Client: How does a nanobody grip a patch where greasy leucines and phenylalanines lie beside charged side chains? My target is a DUF2384 domain-containing protein from Gammaproteobacteria.

Target sequence: MTESRKYAPECPPNNIWTELKLPSEDAKVRAMVRTGFSVDLLTNIANIIGFRLALVARSIGIPSKTLARRRKHGLFNSEESGRIFCLIQVTDRVTSLFEGDRKSAGQWMQTSIPALGQKKPIEMLETTADTLAVLNLITRLEFGVHS

Starting nanobody, numbered sequentially along the chain: EVQLQASGGGLVQAGGSLRLSCAASGRTSSIRAMAWFRQAPGKEREFVTAISYLAAYTSYTDSVKGRFTISRDNAKNTVYLEMNSLKPEDTAVYYCATGNSDRIRGIRREGFYNYWGQGTQVTVSS

Structure prediction before any mutation:
């Protein structure tokens, strides 16, 4: 079988970074993290994975009062923006894992996973260590590393 | 190698329920995913549902969503298919299959699966 040749996605999306209108240069994105991301950016990320903004903010450790303040008066701080940056990475990877099927990606993010100690991926975005565990699992699921 | 034994089929009236079982034996440690496919008379075999062990991910064909549930008993190397609100168009031979990849991509394709059971007949009368 030339099994990989029979079908290409009809309209594959650009990667998440392009859809979010983020610069391609790593240095410019790092500067945006230091300056702070907007609530609009977080809203756009939430829409990609099909979650309410309040849920996404809570998942990365941003309390509801803080979110309300950011909506009125500015940007997230650099620490909050660092967690948003990691969220963008997870969003990109999970969307790619499901080949652009965002409904399946979002559902998976809410599924309790034995390999993650029965936690849901959406519950593992507050710390770098947990986020890395999610990213490593996605890699195993993309490439089918042995069993 | 892996051997699969599917059971639990039968005759049921529309609106009824059945529970299929697929028990695996042999080198079951190599199993990373299991699926149910079905083949109605005169039709090609089609994907019904699958479960990926590592991801705890389940996939369903659209026509069975909300009615069928795949589940797994880790201790018994067995998966189940609970079929509710059965319709005459669900009439088919149901085959279980196993795959040895942690991959999610391709889990709906027959080529993903390397071992197949003999099938169990489900007949839904109107």
């Amino acid at each position: 079988m030339t099994e990989s040749r029979k079908y290409a996605p009809e309209c594959p999306p650009n990667n998440i970074w392009t859809e979010l209108k983020l610069p391609s240069e790593d240095a410019k994105v790092r500067a945006m993290v230091r300056t702070g991301f907007s609530v609009d950016l977080l809203t756009n990320i939430a829409n990609i994975i099909g979650f309410r903004l309040a849920l996404v903010a809570r998942s990365i450790g941003i309390p509801s009062k803080t979110l309300a303040r950011r909506r009125k008066h500015g940007l997230f701080n650099s620490e909050e923006s660092g967690r948003i940056f990691c969220l963008i990475q997870v969003t990109d990877r999970v969307t790619s894992l499901f080949e652009g099927d965002r409904k399946s990606a979002g559902q998976w993010m809410q599924t309790s996973i034995p390999a993650l100690g029965q936690k849901k991926p959406i519950e593992m975005l507050e710390t770098t260590a947990d986020t890395l565990a999610v990213l490593n699992l996605i890699t195993r699921l993309e490439f089918g590393v042995h069993s | 190698e892996v051997q699969l034994q599917a059971s639990g089929g039968g005759l049921v009236q529309a609106g009824g329920s059945l529970r299929l079982s697929c028990a695996a034996s042999g080198r079951t440690s190599s199993i990373r995913a299991m699926a149910w496919f079905r083949q109605a008379p005169g039709k090609e075999r089609e994907f019904v549902t699958a479960i990926s062990y590592l991801a705890a991910y389940t996939s369903y064909t659209d026509s069975v969503k909300g009615r069928f549930t795949i589940s797994r008993d880790n201790a018994k190397n067995t998966v189940y298919l609970e079929m509710n609100s059965l319709k005459p168009e669900d009439t088919a031979v149901y085959y279980c299959a196993t795959g040895n990849s942690d991959r999610i991509r391709g889990i709906r394709r027959e080529g993903f699966y390397n071992y197949w059971g003999q099938g169990t007949q489900v007949t839904v009368s109107s």

Consultant: It has to cover nonpolar surface without stranding charges. Initially, its CDR2 residues Leu54, Ala55 and Tyr57 and CDR3 residue Ile104 meet the target's Leu97, Phe98, Leu137 and Leu141, while its Asp102 and Arg105 pair with target Arg140 and Glu99. All structures and binding effects here are computed, not measured, and may be mistaken.

Client: With that as the template, what does Asp102Thr/Arg108Lys do to the nanobody?

Consultant: The mutant ranks higher and becomes the template. In CDR3, Thr102 trades the salt bridge for hydrogen bonds to the target backbone at Arg140 and Val145. Binder Arg32 also no longer sits near the like-charged Arg140, which may help. Neither side chain at binder position 108 makes steady contact.

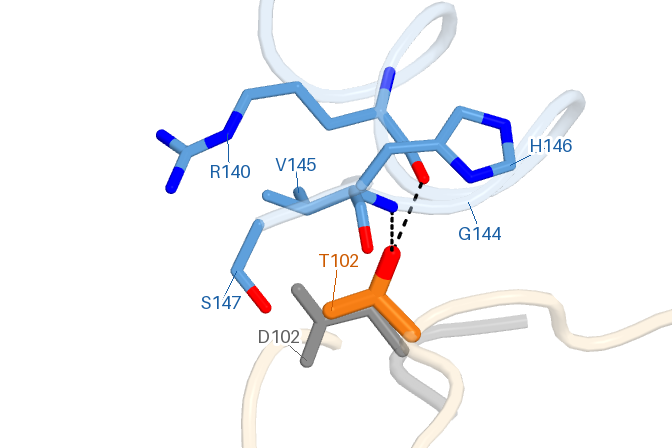
Asp102Thr near target Arg140 and Val145, with the old side chain gray, the new one orange and target residues blue. Each close-up shows one of several predicted models, with close polar atoms joined by dashes; some don't hold up in repeat predictions, and the text doesn't count them.

Client: What about Leu54Trp/Thr58Phe in CDR2?

Consultant: It underperforms badly in silico. Leu54 rests against target Leu137, Arg140 and Leu141, while Thr58 has no steady partner. The mutant yields no reliable binding geometry, so contacts cannot explain the loss.

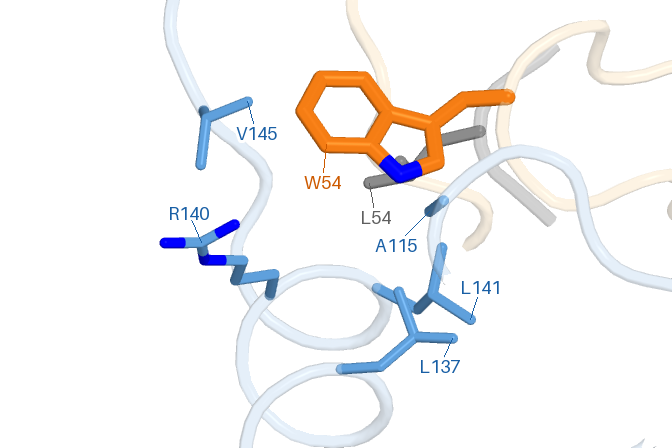
Leu54Trp with target Ala115, Leu137, Arg140 and Leu141.

Client: And Ser101Lys/Arg103Ser in CDR3?

Consultant: This is computed to be strongly unfavorable. In the template, Ser101 grazes target Gly144 and Arg103 hydrogen-bonds to the backbone of target Phe143. Serine may be too short to replace that arginine, but the mutant cannot be placed dependably.

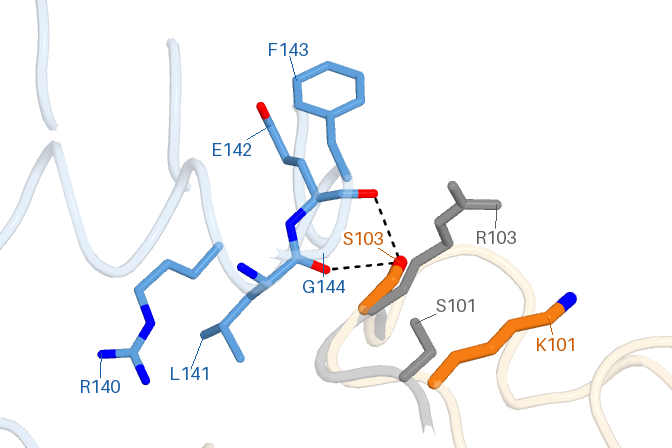
Ser101Lys/Arg103Ser near target Phe143 and Gly144.

Client: How does Ser52Leu/Leu54Trp fare?

Consultant: It is predicted to stabilize the complex greatly, and is the new template. Trp54 keeps leucine's partners and adds packing and a backbone-to-backbone hydrogen bond with target Ala115. Leu52 brushes target Leu141, where serine had no steady contact. Framework Lys65 gains a salt bridge to target Asp101, although Thr102 loses its hydrogen bonds. The broad indole plausibly covers more surface, but its earlier showing suggests that its neighbors matter.

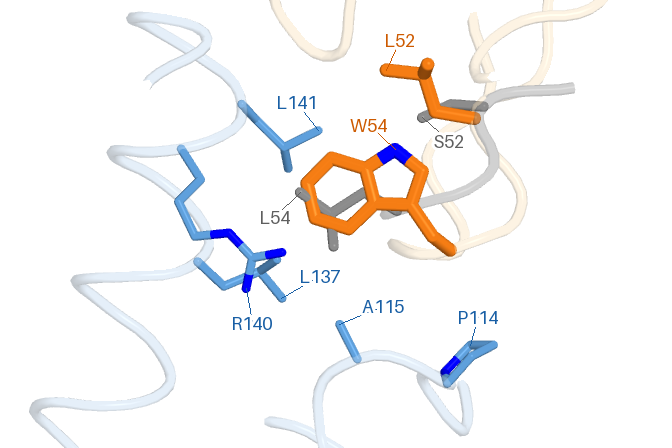
Ser52Leu/Leu54Trp with target Ala115, Leu137, Arg140 and Leu141.

Client: What happens with Ala55Phe/Ile104Phe?

Consultant: Expect a much weaker binder. Phe55 retains alanine's backbone hydrogen bond to target Trp108, but spreads onto target Leu137 and Arg140, while Trp54 loses those residues and Leu141. The rings seem to compete for one surface. Phe104 preserves isoleucine's contacts with target Leu141 and adds Leu97, so its share of the loss is unclear.

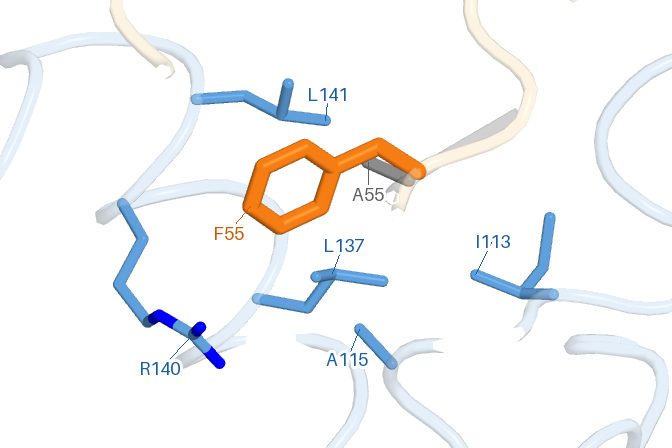
Ala55Phe with target Ala115, Leu137, Arg140 and Leu141.

Client: And Ala55Ile/Tyr57Lys?

Consultant: It ranks far lower, with no trustworthy pose. Ala55 sits against target Leu141, and Tyr57 covers target Leu97 and Phe98 while hydrogen-bonding to the Leu97 backbone. Branching in a tight space or charge on a greasy patch could each be costly.

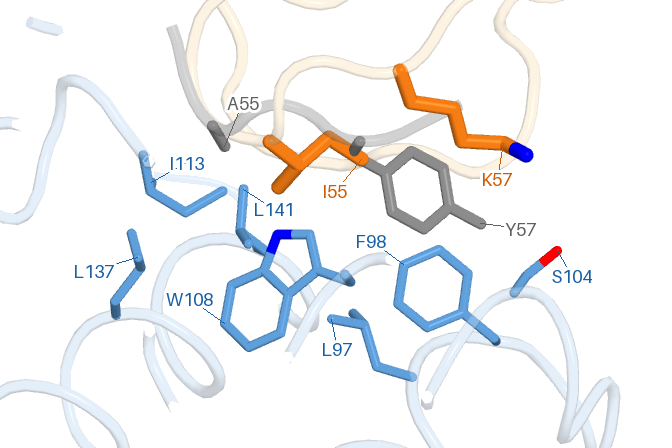
Ala55Ile/Tyr57Lys with target Leu97, Phe98, Trp108 and Leu141.

Client: What does Ala56Leu/Ile104Phe give?

Consultant: The pair is predicted to destabilize the complex severely. Ala56 lies against target Ile113, and Ile104 against target Leu141. Both substitutions add bulk, so crowding is possible, but no credible complex emerges to show it.

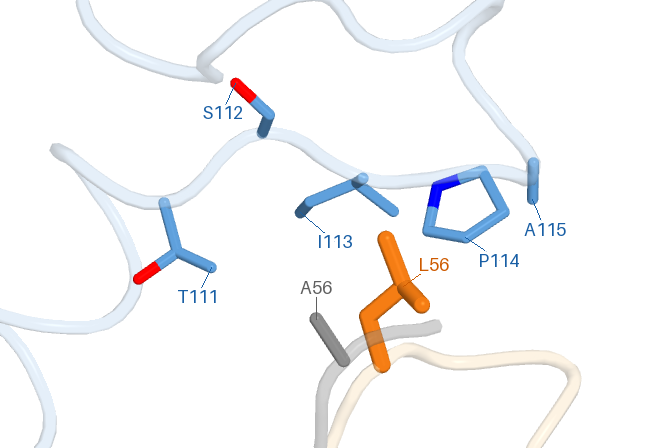
Ala56Leu, laid onto the template's pose, near target Ile113 and Pro114.

Client: How about Tyr57Arg/Arg103His?

Consultant: This mutant underperforms by a wide margin in silico, and its placement is uncertain. It removes the ring covering target Leu97 and Phe98, and the long side chain lying along target Phe143 and Gly144. As with lysine, a charge at binder position 57 may be unwelcome, though neither is tested alone.

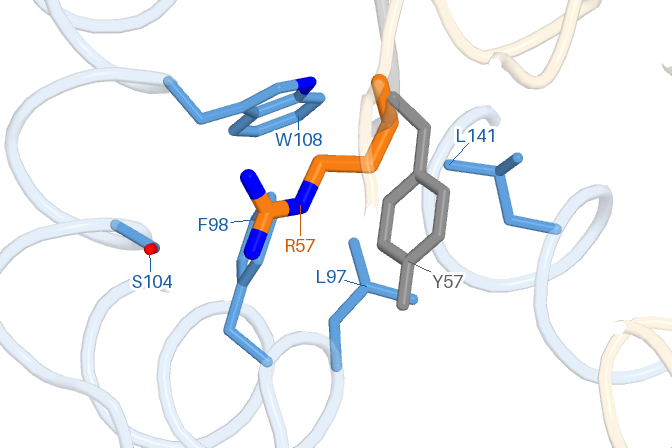
Tyr57Arg, laid onto the template's pose, near target Leu97 and Phe98.

Client: What about Thr58Phe/Thr102Asp?

Consultant: It is computed to be favorable and takes over as the template. Thr58 only skims target Phe98, whereas Phe58 nestles against target Phe98, Ser104, Gln107 and Trp108. Binder Ala55 also picks up target Leu137. Position 102 makes only glancing contact either way, so the new aromatic packing is the likelier cause. Trp54 and Phe58 now coexist, perhaps helped by Leu52 or Asp102, both absent from their earlier pairing.

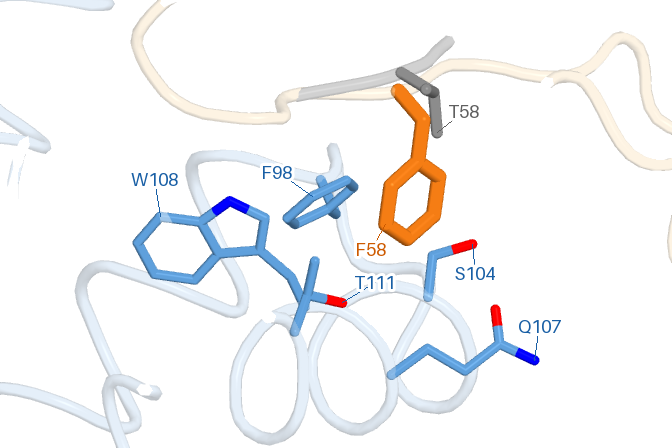
Thr58Phe with target Phe98, Ser104, Gln107 and Trp108.

Client: And Tyr57Phe/Lys108Arg?

Consultant: It ranks about level, and the template stays. Phe57 still covers target Leu97 and Phe98, though no longer Leu141. Binder Arg108 lacks the salt bridge that Lys108 now makes with target Glu99. Unless the effects cancel, neither that bridge nor the tyrosine hydroxyl seems essential.

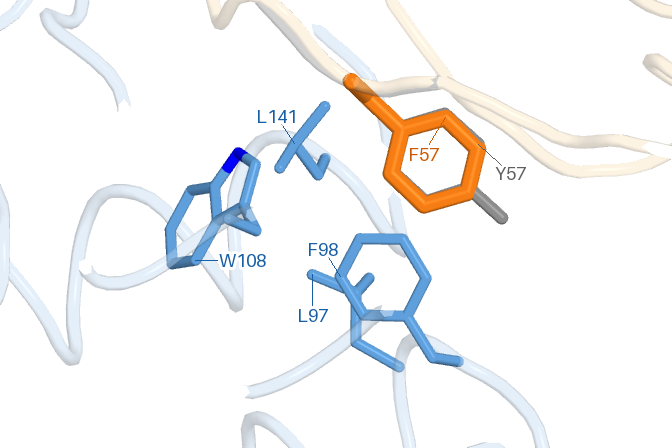
Tyr57Phe with target Leu97, Phe98 and Leu141.

Client: What comes of Trp54Ser/Phe58Thr?

Consultant: It is expected to be a far weaker binder. Ser54 holds the backbone hydrogen bond to target Ala115 but loses the indole's packing, and Thr58 merely grazes target Phe98. The hydrogen bond apparently cannot make up for the uncovered surface.

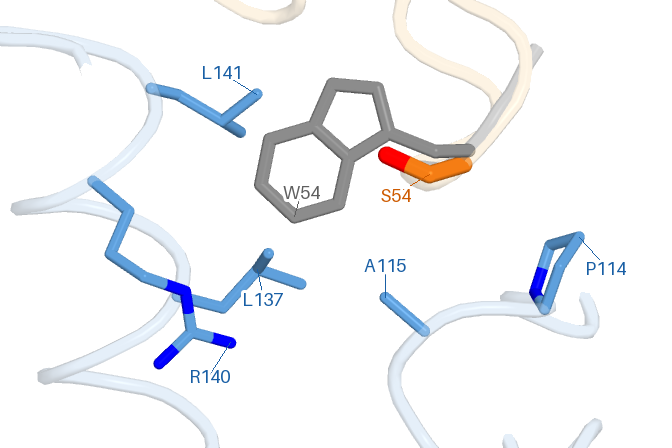
Trp54Ser with target Ala115, Leu137, Arg140 and Leu141.

Client: And Trp54Leu/Phe58Thr?

Consultant: The computed effect is strongly unfavorable. Leu54 touches the same target residues as tryptophan but lacks the hydrogen bond to Ala115, and Thr58 has no steady contact. The nanobody shifts, regaining the salt bridge from its Asp102 to target Arg140 and losing the one from its Lys65 to target Asp101. The two rings may together hold the orientation.

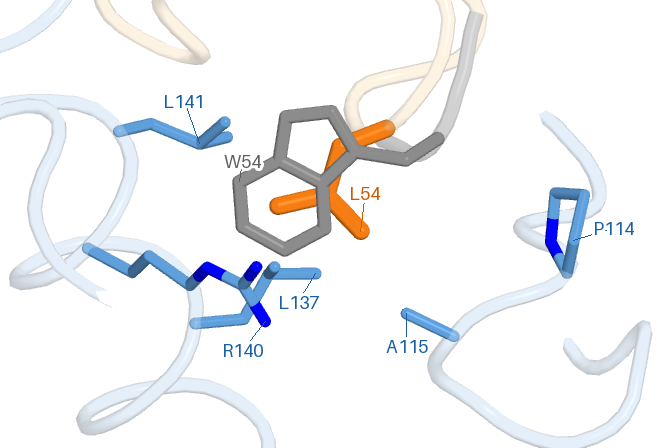
Trp54Leu with target Ala115, Leu137, Arg140 and Leu141.

Client: Where does Leu52Phe/Asp102Asn land?

Consultant: It ranks lower. Phe52 presses on target Leu141, which leucine only brushes, while Trp54 loses contact with that residue, again suggesting competition between neighbors. Asn102, like aspartate, stays at the margin of the interface.

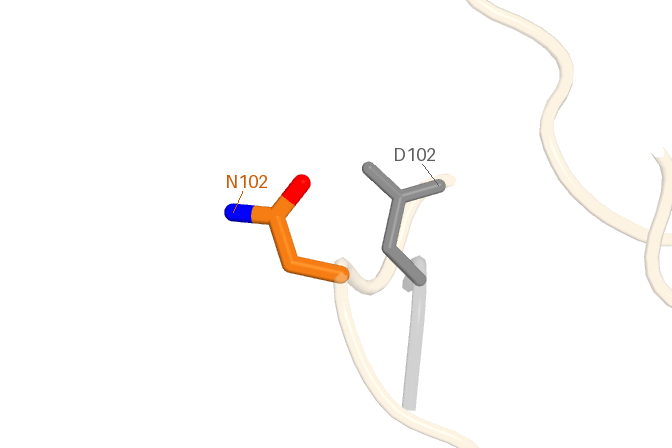
Asp102Asn, with no target residue close enough to be drawn.

Client: What about Ala55Met/Phe58Asp?

Consultant: Marked destabilization of the complex is predicted, with no dependable pose. Methionine lengthens a side chain already against target Leu137 and Leu141. Aspartate replaces the ring beside target Phe98 and Trp108 with a charge that would be costly to bury. Either could be responsible.

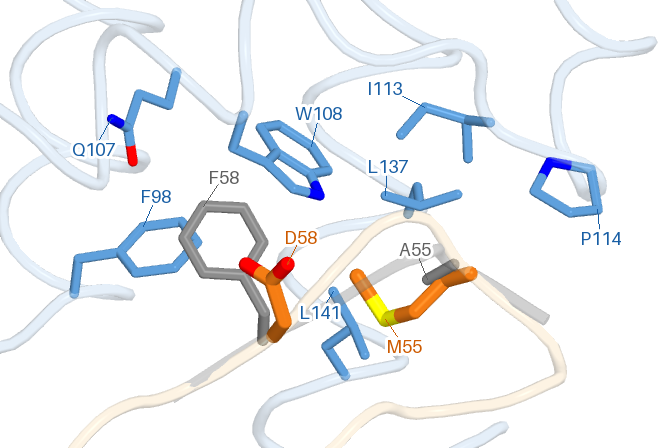
Ala55Met/Phe58Asp, laid onto the template's pose, near target Phe98, Trp108, Leu137 and Leu141.

Client: And Tyr57Trp/Phe58Tyr?

Consultant: It underperforms heavily in silico. Trp57 keeps tyrosine's partners. Tyr58 hydrogen-bonds to target Gln107 but no longer lies against target Trp108, and binder Ala55 loses target Leu137. The larger side chains may disturb a close fit, although these modest contact changes hardly explain so large a drop.

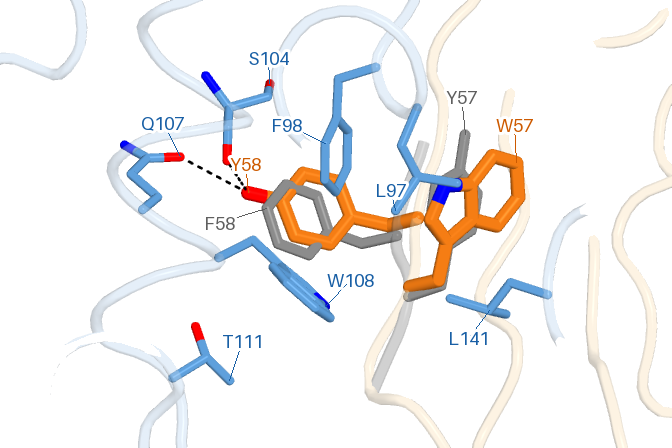
Tyr57Trp/Phe58Tyr with target Leu97, Phe98, Gln107 and Trp108.

Client: Which design is best overall?

Consultant: The template carrying Ser52Leu/Leu54Trp/Thr58Phe/Arg108Lys, with Asp102 restored. It is expected to be a much stronger binder than the start, and its interface is modelled with confidence.

Final sequence: EVQLQASGGGLVQAGGSLRLSCAASGRTSSIRAMAWFRQAPGKEREFVTAILYWAAYFSYTDSVKGRFTISRDNAKNTVYLEMNSLKPEDTAVYYCATGNSDRIRGIKREGFYNYWGQGTQVTVSS

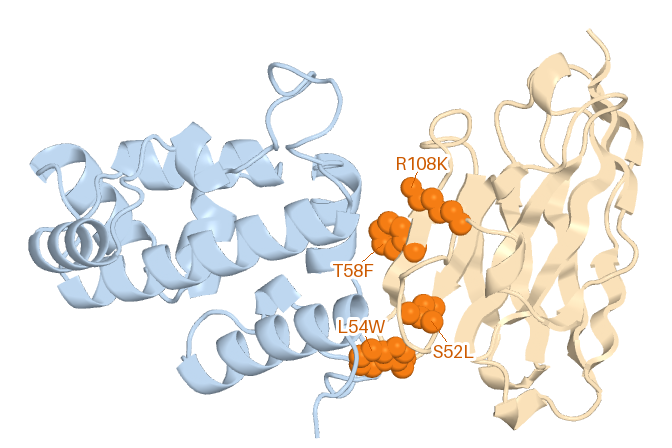
The final complex, with the target pale blue, the nanobody pale orange and side chains that differ from the start as orange spheres.

Client: So what does this target want from a binder?

Consultant: The predictions favor a closely fitted, aromatic CDR2, though paired substitutions leave individual contributions uncertain. They favor tryptophan at 54 over target Ala115, Leu137, Arg140 and Leu141, tyrosine or phenylalanine at 57 on target Leu97 and Phe98, and phenylalanine at 58 against target Phe98 and Trp108. Small alanines at 55 and 56 and leucine at 52 appear to leave those rings room.

In CDR3, they favor keeping Arg103 along target Phe143 and Gly144, and Ile104 with its backbone hydrogen bond to target Leu141. Salt bridges from binder Lys65 and Lys108 to target Asp101 and Glu99 accompany this core, but the latter looks dispensable. The predictions argue against charge at 57 or 58, shrinking 54 and 58 together, and extra bulk that crowds the rings already covering the target.